# Fitting a minibinder to a greasy helical surface on an XdhC/CoxF maturation factor

The chemical problem at this site is how to cover a largely hydrophobic patch with charged residues around its edge. Burying nonpolar side chains is generally favorable, but a charge that loses its water needs a partner in return. The target is a xanthine and CO dehydrogenase maturation factor of the XdhC/CoxF family from Paracoccaceae, possibly a single domain of it, and the binder has 70 residues and three helices.

Target sequence: MVVFGEGPEADGFAMLAAAAGYPVARPDRARPEEIDPRSAVVLFFHDHERELDILTAALDSDAFWIGAQGSRTAHARRCEGLQDRGVAKPAIDRVRGPIGLIPGTRDPRVLSISVLAEIIEAAR

Starting binder: SELTEEEEEEEEELLRKLLRIARIFLARSPALLRTIVDIVENDPEWTSRSSKIFLRAARRVLREYEEAQQ

Backbone model:
């Protein structure tokens, strides 16, 4: 799994996934040549511009799952930002949001479990 | 103390979702679900009500699986 972002959500998810036996990378930028079809890409950012840079690069990869933390409103703005950068709608539609099987949770631990479950379910 | 009616409905919905999540982990492998339970049980930062509900859900799912193996 490739995890982007800093803070309790990103740290908690990365720790959970690593402890569960998944390979976890936390790079500073998305390198699509290093992201393969068996990879899930997860963003836990609060910086909108850096998030869009990472998403644009990740969408050049064949990752089976690409998702970014945020409300439905934040996701809509994210999709608008990608469109403004010239990203095609089929690529924009690959970005999942809100992420997790319990997207309304305010507990970052439960969010992490919920996102891991979503990725595992999608990998089938 | 007793939960409000709204809080009980939210907790029941959360439990249903957490049972589904536990079953997703189990379907991947029983070892995965056991590992996740160990992480949650042994990490002192997992103290929220939602975390406790997840443990109940996961333990129930594991118990049912283990009984089915007998």

Binder helix 1 lies against the target's Leu101 and Ile102, in a loop, and its helical stretch from Ile113 to Glu121. Helix 2 reaches target Leu16, Ala19 and Ala20, while the following loop and helix 3 meet target Asp107, Arg109, Val110 and Ile113.

All structures and binding effects here are computed, not measured, and may be mistaken. Each design is made from, and compared with, the best one so far, called the working design. Replacements are always in the binder.

## Design 1: Arg20Glu/Glu45Asp/Ser50Gly/Phe54Asn

With Arg20Glu/Glu45Asp/Ser50Gly/Phe54Asn, predicted affinity stays about level. Position 20 in helix 1 loses its contact with target Leu101 and its salt bridge to Glu121, and Asn54 in helix 3 only grazes target Ile113. Meanwhile, Asp45 in the loop keeps the salt bridge to target Arg109, and Gly50 trades contact with target Val110 for a backbone hydrogen bond to Asp107. Either the lost contacts matter little or the gains offset them. The starting binder remains the working design.

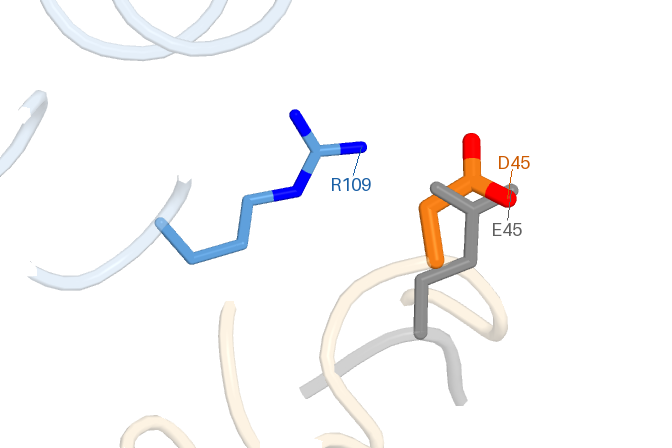
Glu45Asp beside target Arg109, with the old side chain in gray, the new one in orange and the target in blue. Here and below, any dashes link polar atoms that lie close in one sampled model; a bond that most other predictions lack is treated as absent in the text.

## Design 2: Ile21Leu/Ile39Phe/Glu45Arg/Ser50Gln

Ile21Leu/Ile39Phe/Glu45Arg/Ser50Gln makes no real difference to predicted affinity and is not kept. Leu21 retains the isoleucine's contacts with target Leu101, Ile102, Ser114 and Ala117 and adds Ile113. Phe39 and Arg45 both reach target Met15, and Gln50 reaches Asp107. Reversing the charge at 45 removes the salt bridge to target Arg109, so that pairing looks dispensable, at least in this combination.

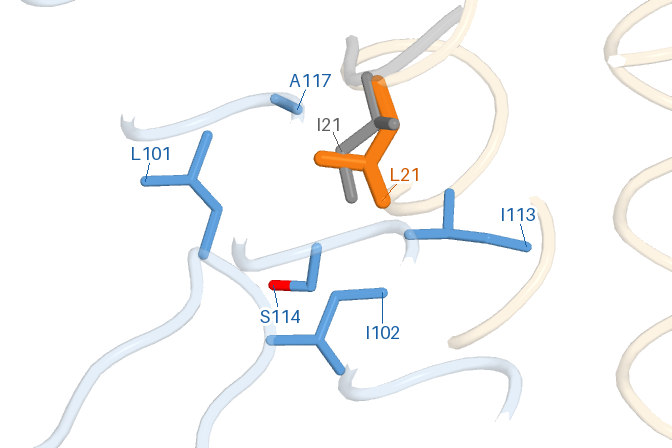
Ile21Leu among target Leu101, Ile102, Ile113, Ser114 and Ala117.

## Design 3: Ile24Lys

Ile24Lys lowers predicted affinity. Ile24, in helix 1, packs against target Ala117, Ile120 and Glu121. Lysine leaves the first two, lies against Leu101 and forms a salt bridge with Glu121, while binder Arg20 loses its own contacts with both of those residues. The likely lesson is that moving a salt bridge from one residue to another cannot pay for lost hydrophobic packing. Ile24 stays.

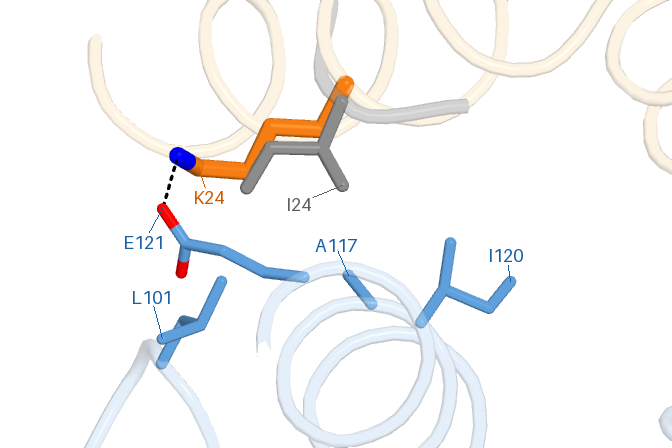
Ile24Lys with target Leu101, Ala117, Ile120 and Glu121.

## Design 4: Lys17Tyr

Predicted affinity rises with Lys17Tyr. The lysine in helix 1 touches only target Ile102, whereas tyrosine covers both Ile102 and Pro103. Aromatic rings often stack well on proline, and the broader nonpolar face plausibly suits this loop better than a flexible, charged chain. This becomes the working design.

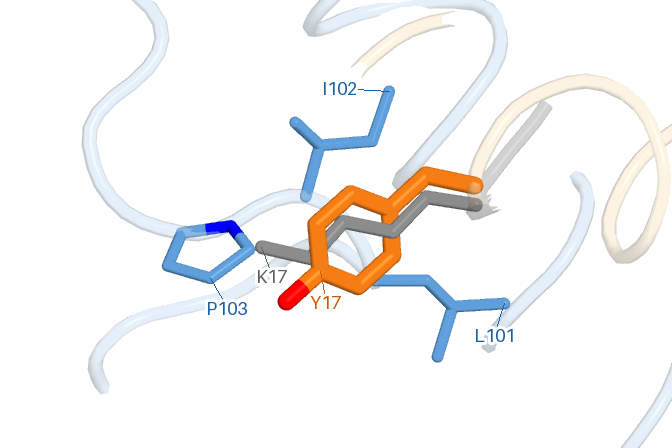
Lys17Tyr next to target Leu101, Ile102 and Pro103.

## Design 5: Phe54Ile

Phe54Ile leaves predicted affinity essentially unchanged. The phenylalanine rests on target Ile113, while the shorter isoleucine only brushes Val110 and Ile113. Since loosening this contact costs nothing evident, the ring probably contributes little. The working design keeps Phe54.

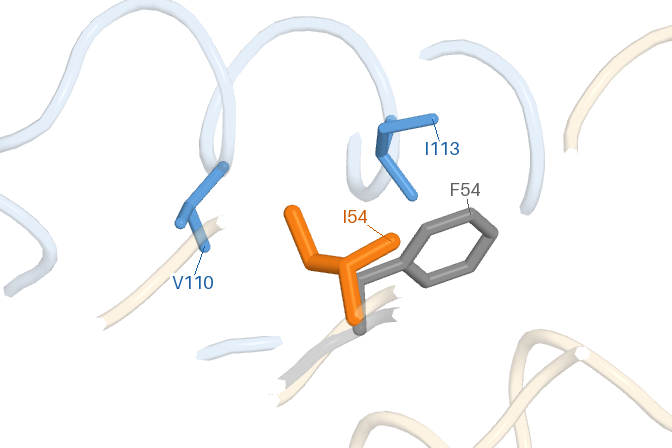
Phe54Ile near target Val110 and Ile113.

## Design 6: Tyr17Met/Ile21Met/Phe25Leu

For Tyr17Met/Ile21Met/Phe25Leu, predicted affinity falls. Met17 gives up target Pro103, while Met21 keeps the old contacts and adds target Ile113. Phe25, also in helix 1, spans target Ile113, Leu116, Ala117 and Ile120, but leucine reaches only Ala117. Reduced coverage at 17 and 25 is a reasonable explanation, although their shares cannot be separated. None of the replacements is kept.

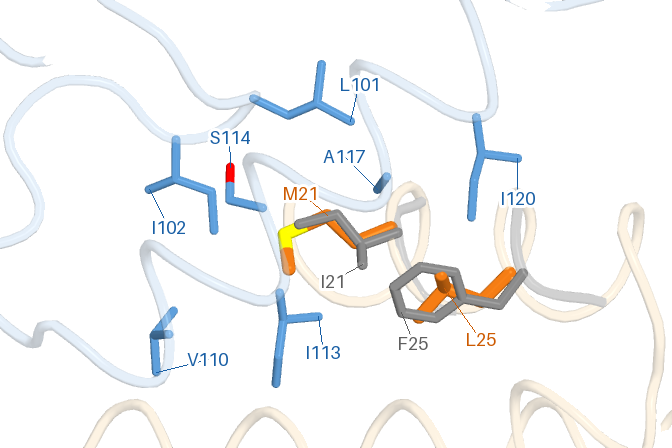
Ile21Met and Phe25Leu against target Leu101, Ile102, Ile113, Ala117, Ile120 and nearby residues.

## Design 7: Arg20Ile/Phe25Glu/Arg28His/Ile36Phe

Arg20Ile/Phe25Glu/Arg28His/Ile36Phe brings a steep fall in predicted affinity and is discarded. The binder cannot be placed reliably, so only the old contacts offer clues. Arg20 pairs with target Glu121, Arg28 lies on Ile120, and Ile36 in helix 2 skims Leu116. The chief chemical suspect is Glu25, which would put a carboxylate on the hydrophobic patch that phenylalanine covers, but the other replacements may contribute.

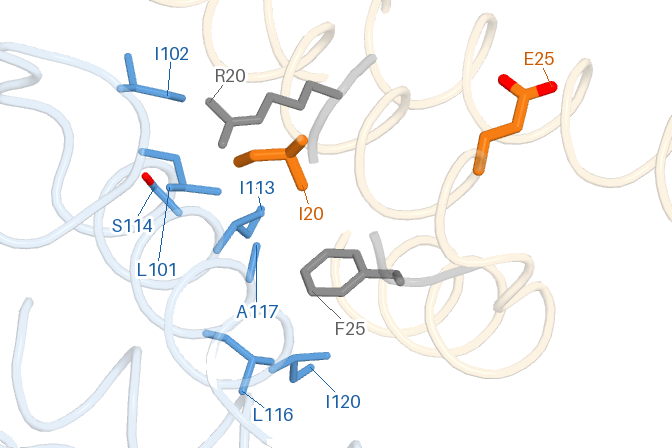
Arg20Ile and Phe25Glu laid onto the working design's pose, near target Leu101, Ile113, Leu116, Ala117 and Ile120.

## Design 8: Arg20Tyr/Ile24Ala/Thr35Asp/Trp46Glu

Predicted affinity drops sharply with Arg20Tyr/Ile24Ala/Thr35Asp/Trp46Glu, and no dependable binding geometry emerges. Alanine would remove much of the side chain covering target Ala117 and Ile120. Glu46 would replace a loop ring that lies on target Leu16, Arg109 and Ile113, and Asp35 would bring a charge near target Ala19 and Ala20. Any of these could hurt, and the working design stands.

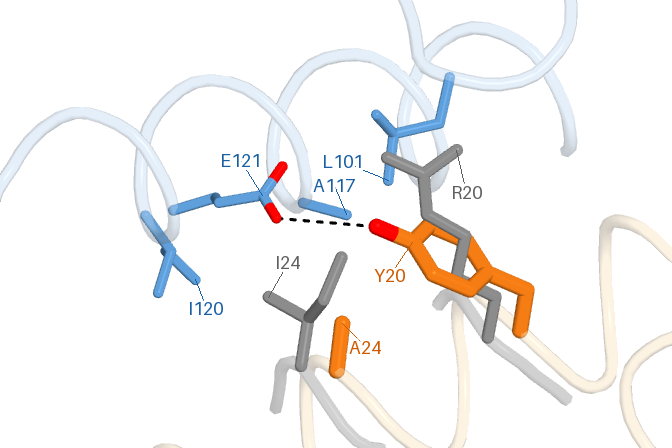
Ile24Ala and Arg20Tyr with target Leu101, Ala117, Ile120 and Glu121.

## Design 9: Arg20Tyr

On its own, Arg20Tyr holds predicted affinity about steady. Tyrosine still packs against target Leu101 and substitutes a hydrogen bond for the salt bridge to Glu121. This suggests that the fall in design 8 depends on the other replacements made there. With nothing gained, Arg20 stays.

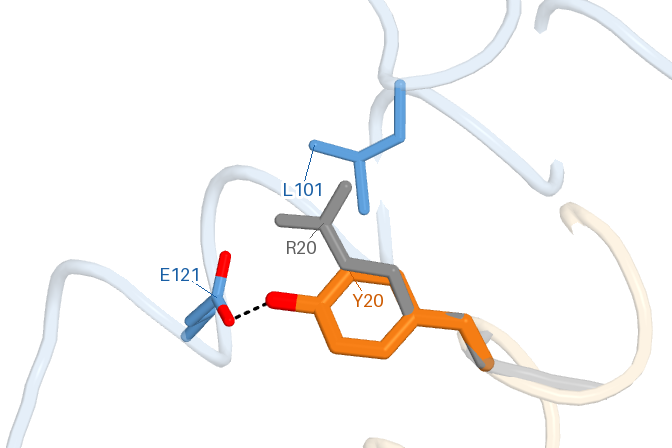
Arg20Tyr beside target Leu101 and Glu121.

## Design 10: Ile21Tyr/Phe25Glu/Leu32Tyr/Glu45Asp

Under Ile21Tyr/Phe25Glu/Leu32Tyr/Glu45Asp, predicted affinity falls a long way, and the modelled placement is too uncertain to give contacts. Tyrosine may be too bulky for the space Ile21 fills between the target's loop and helix, and Glu25 again brings charge to a nonpolar patch. Leu32 makes only light contact before the change, and Asp45 is tolerated in design 1. Suspicion therefore rests mainly on 21 and 25. The set is dropped.

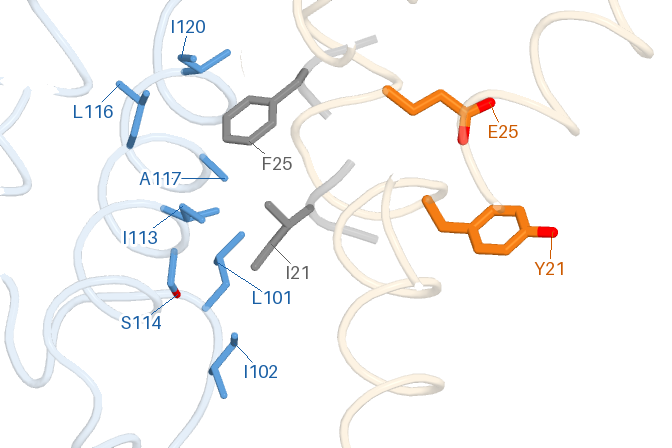
Ile21Tyr and Phe25Glu superimposed on the working design's pose, facing target Leu101, Ile102 and helix residues from Ile113 to Ile120.

## Design 11: Leu18Ile/Ile24Val/Phe25Leu/Ser48Trp

Leu18Ile/Ile24Val/Phe25Leu/Ser48Trp reduces predicted affinity and is not carried forward. Ile18 nearly loses target Ile102, Val24 keeps the same neighbors, and Leu25 again reaches only target Ala117. In the loop, Trp48 exchanges a hydrogen bond to target Asp107 for packing on Arg106, Asp107 and Pro108. The new surface apparently fails to make up for thinner packing along helix 1, though no single replacement is isolated.

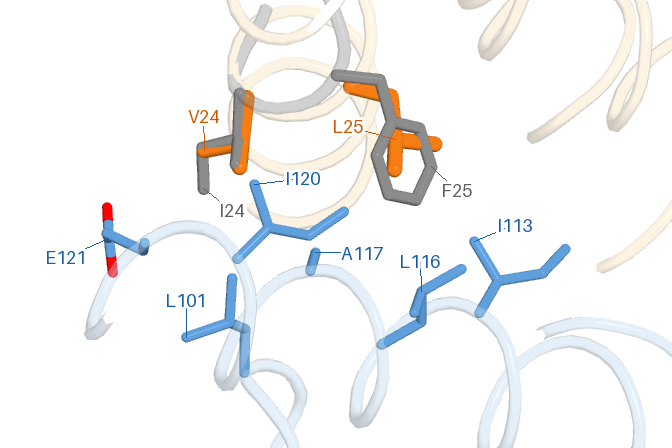
Ile24Val and Phe25Leu with target Leu101, Ile113, Leu116, Ala117, Ile120 and Glu121.

## Design 12: Leu18His/Ile21Leu/Phe25Met/Trp46Phe

The result of Leu18His/Ile21Leu/Phe25Met/Trp46Phe is a fall in predicted affinity. His18 and Leu21 preserve their contacts, but Met25 touches only target Ile113, and Phe46 keeps target Arg109 while losing Leu16 and Ile113. Binder Leu14 also comes off target Ile102. Methionine, like leucine, seems unable to cover what Phe25 does, although the losses here are spread widely. The working design is unchanged.

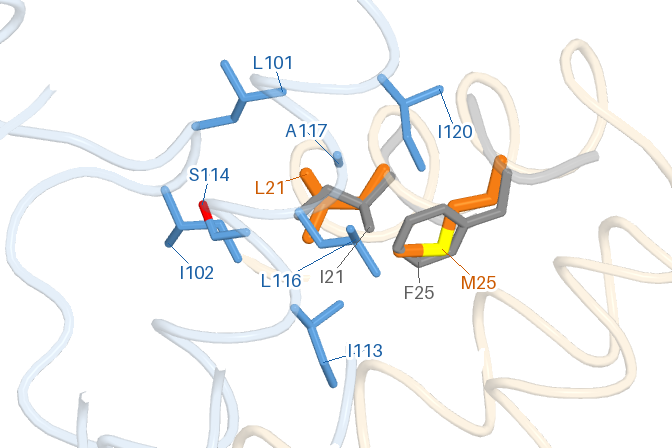
Ile21Leu and Phe25Met facing target Leu101, Ile102, Ile113, Ser114, Leu116, Ala117 and Ile120.

## Design 13: Ile21Leu/Val40Tyr/Phe54Met

Predicted affinity declines with Ile21Leu/Val40Tyr/Phe54Met, so the set is left behind. Leu21 and Tyr40 now pack on target Ile113, Tyr40 hydrogen bonds to the backbone of target Arg109, and Met54 adds target Val110. However, binder Trp46 loses target Ile113, and Arg20 loses target Leu101. Crowding around Ile113 is possible, but the contacts do not clearly explain the result.

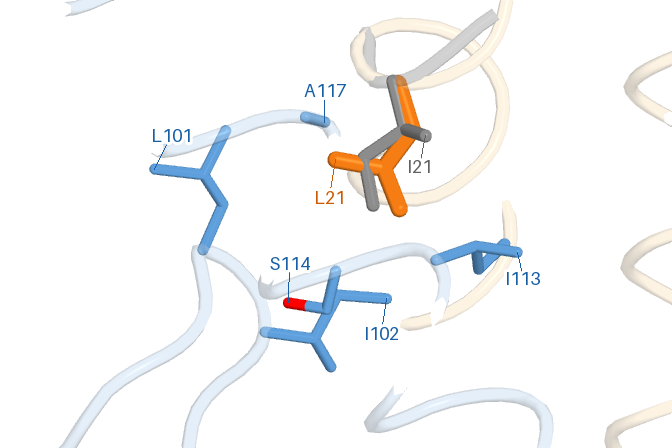
Ile21Leu with target Leu101, Ile102, Ile113, Ser114 and Ala117.

## Design 14: Arg20Glu

Arg20Glu barely moves predicted affinity. It turns the salt bridge with target Glu121 into a close approach of like charges, a seemingly harsh change. Together with design 9, this implies that the pair adds little, perhaps because water screens charges at the edge of the site. The working design retains arginine.

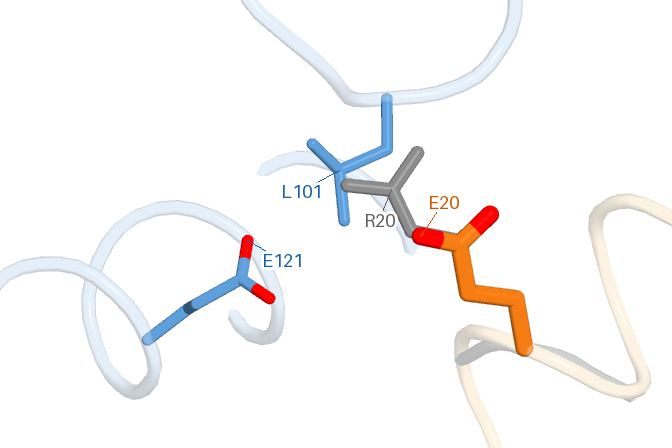
Arg20Glu near target Leu101 and Glu121.

## Design 15: Ile39Phe

With Ile39Phe alone, predicted affinity is much the same. The ring on helix 2 keeps target Leu16 and Ala19 and extends to Met15, as in design 2. There appears to be room for a larger hydrophobic group but no reward for it, so Ile39 stays.

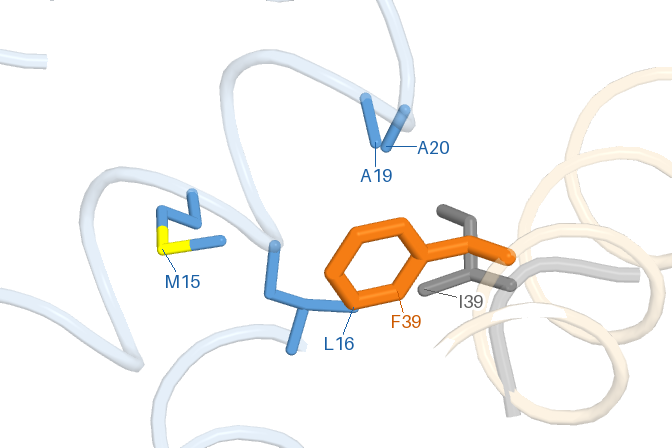
Ile39Phe against target Met15, Leu16, Ala19 and Ala20.

## Design 16: Glu13Ile/Arg16Gln/Trp46Tyr/Ser50Pro

Glu13Ile/Arg16Gln/Trp46Tyr/Ser50Pro raises predicted affinity. Binder positions 13 and 16 have no consistent target contact before or after. Tyr46 keeps target Arg109 and Ile113 but loses Leu16, and Pro50 touches target Val110 as serine does. The contacts do not account for the gain. Proline near the start of helix 3 might stiffen the local backbone, but that is conjecture. All four replacements enter the working design.

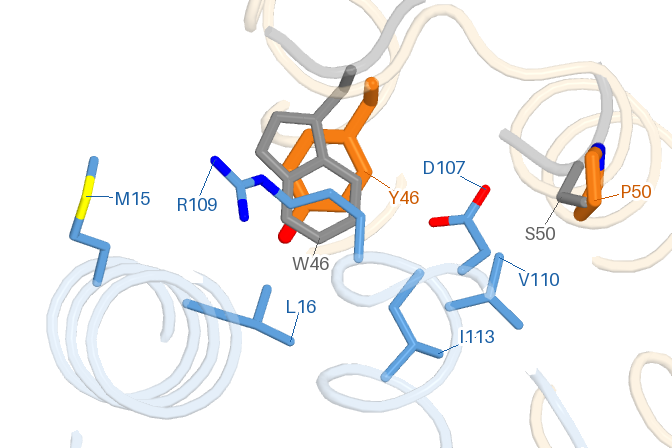
Trp46Tyr and Ser50Pro with target Met15, Leu16, Asp107, Arg109, Val110 and Ile113.

## Design 17: Ser51His

Predicted affinity falls on making Ser51His. The serine in helix 3 sits lightly against target Asp107, Arg109 and Val110. Histidine packs on the latter two and hydrogen bonds to the Val110 backbone. The added contacts do not explain a loss, though fitting a bulky polar ring here may carry a cost in strain or lost water. Ser51 is retained.

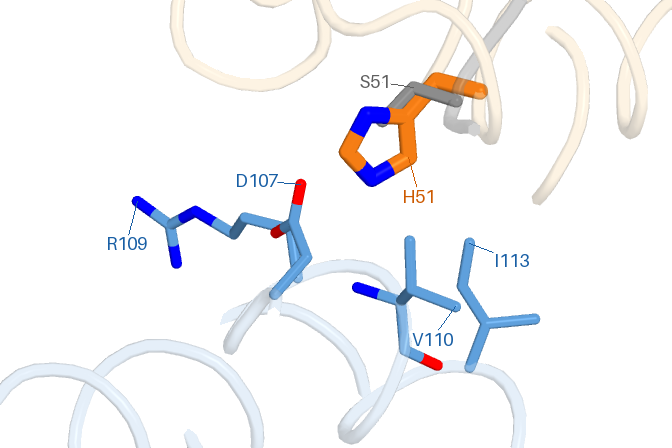
Ser51His beside target Asp107, Arg109, Val110 and Ile113.

## Design 18: Glu2Pro/Glu45Ala/Phe54Leu

Glu2Pro/Glu45Ala/Phe54Leu gives a rise in predicted affinity and becomes the working design. Position 2 makes no lasting target contact either way. Ala45 still touches target Arg109 without the salt bridge, and Leu54 takes the ring's place on target Ile113. Binder Ile36 now packs on Ile113 too, while Pro50 leaves target Val110. Modest repacking may help, but none of the replacements can be credited individually.

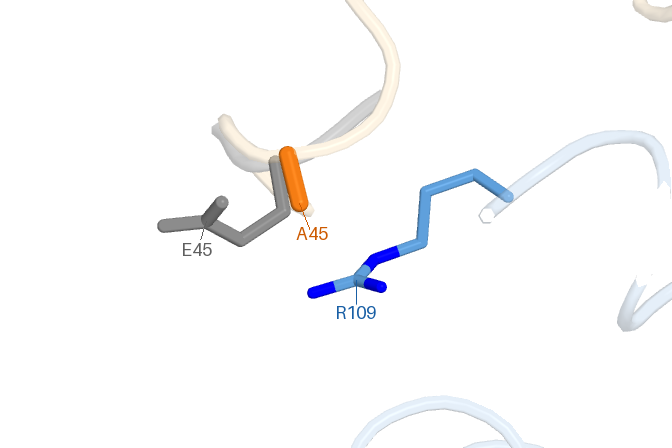
Glu45Ala next to target Arg109.

## The resulting binder

Design 18 is the best overall, with a confidently modelled interface and predicted affinity far above the start. It carries Glu2Pro/Glu13Ile/Arg16Gln/Lys17Tyr/Glu45Ala/Trp46Tyr/Ser50Pro/Phe54Leu.

Final binder: SPLTEEEEEEEEILLQYLLRIARIFLARSPALLRTIVDIVENDPAYTSRPSKILLRAARRVLREYEEAQQ

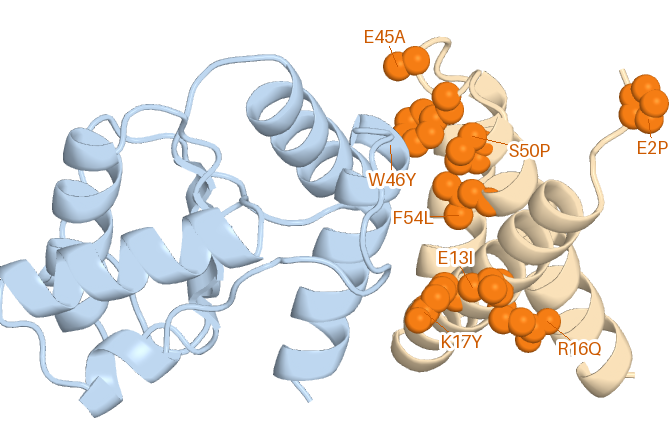
The whole final complex, with the target in pale blue, the binder in pale orange and side chains that differ from the start as orange spheres.

## What this target wants from a binder

The predictions favor a continuous hydrophobic face on helix 1. Tyr17 covers target Ile102 and Pro103, and is the only replacement that raises predicted affinity when tried alone. Leu14 and Leu18 also lie on target Ile102, an aliphatic residue at 21 fits between the target's loop and helix, and Ile24 covers target Ala117 and Ile120. Phe25 spans the patch from target Ile113 to Ile120. Every design that replaces it fares worse, although always alongside other changes.

Further along, the favored designs keep tryptophan or tyrosine at 46 against target Arg109 and Ile113, a small residue at 51, and Ser48 hydrogen bonded to target Asp107. Positions 39 and 54 accept more than one hydrophobic shape, and the salt bridges from 20 and 45 appear optional.

The predictions argue against charge at 24 or 25, a smaller side chain at 25, and histidine at 51, with weaker evidence against tyrosine at 21 and glutamate at 46. They favor preserving the central nonpolar packing over adding contacts at the rim.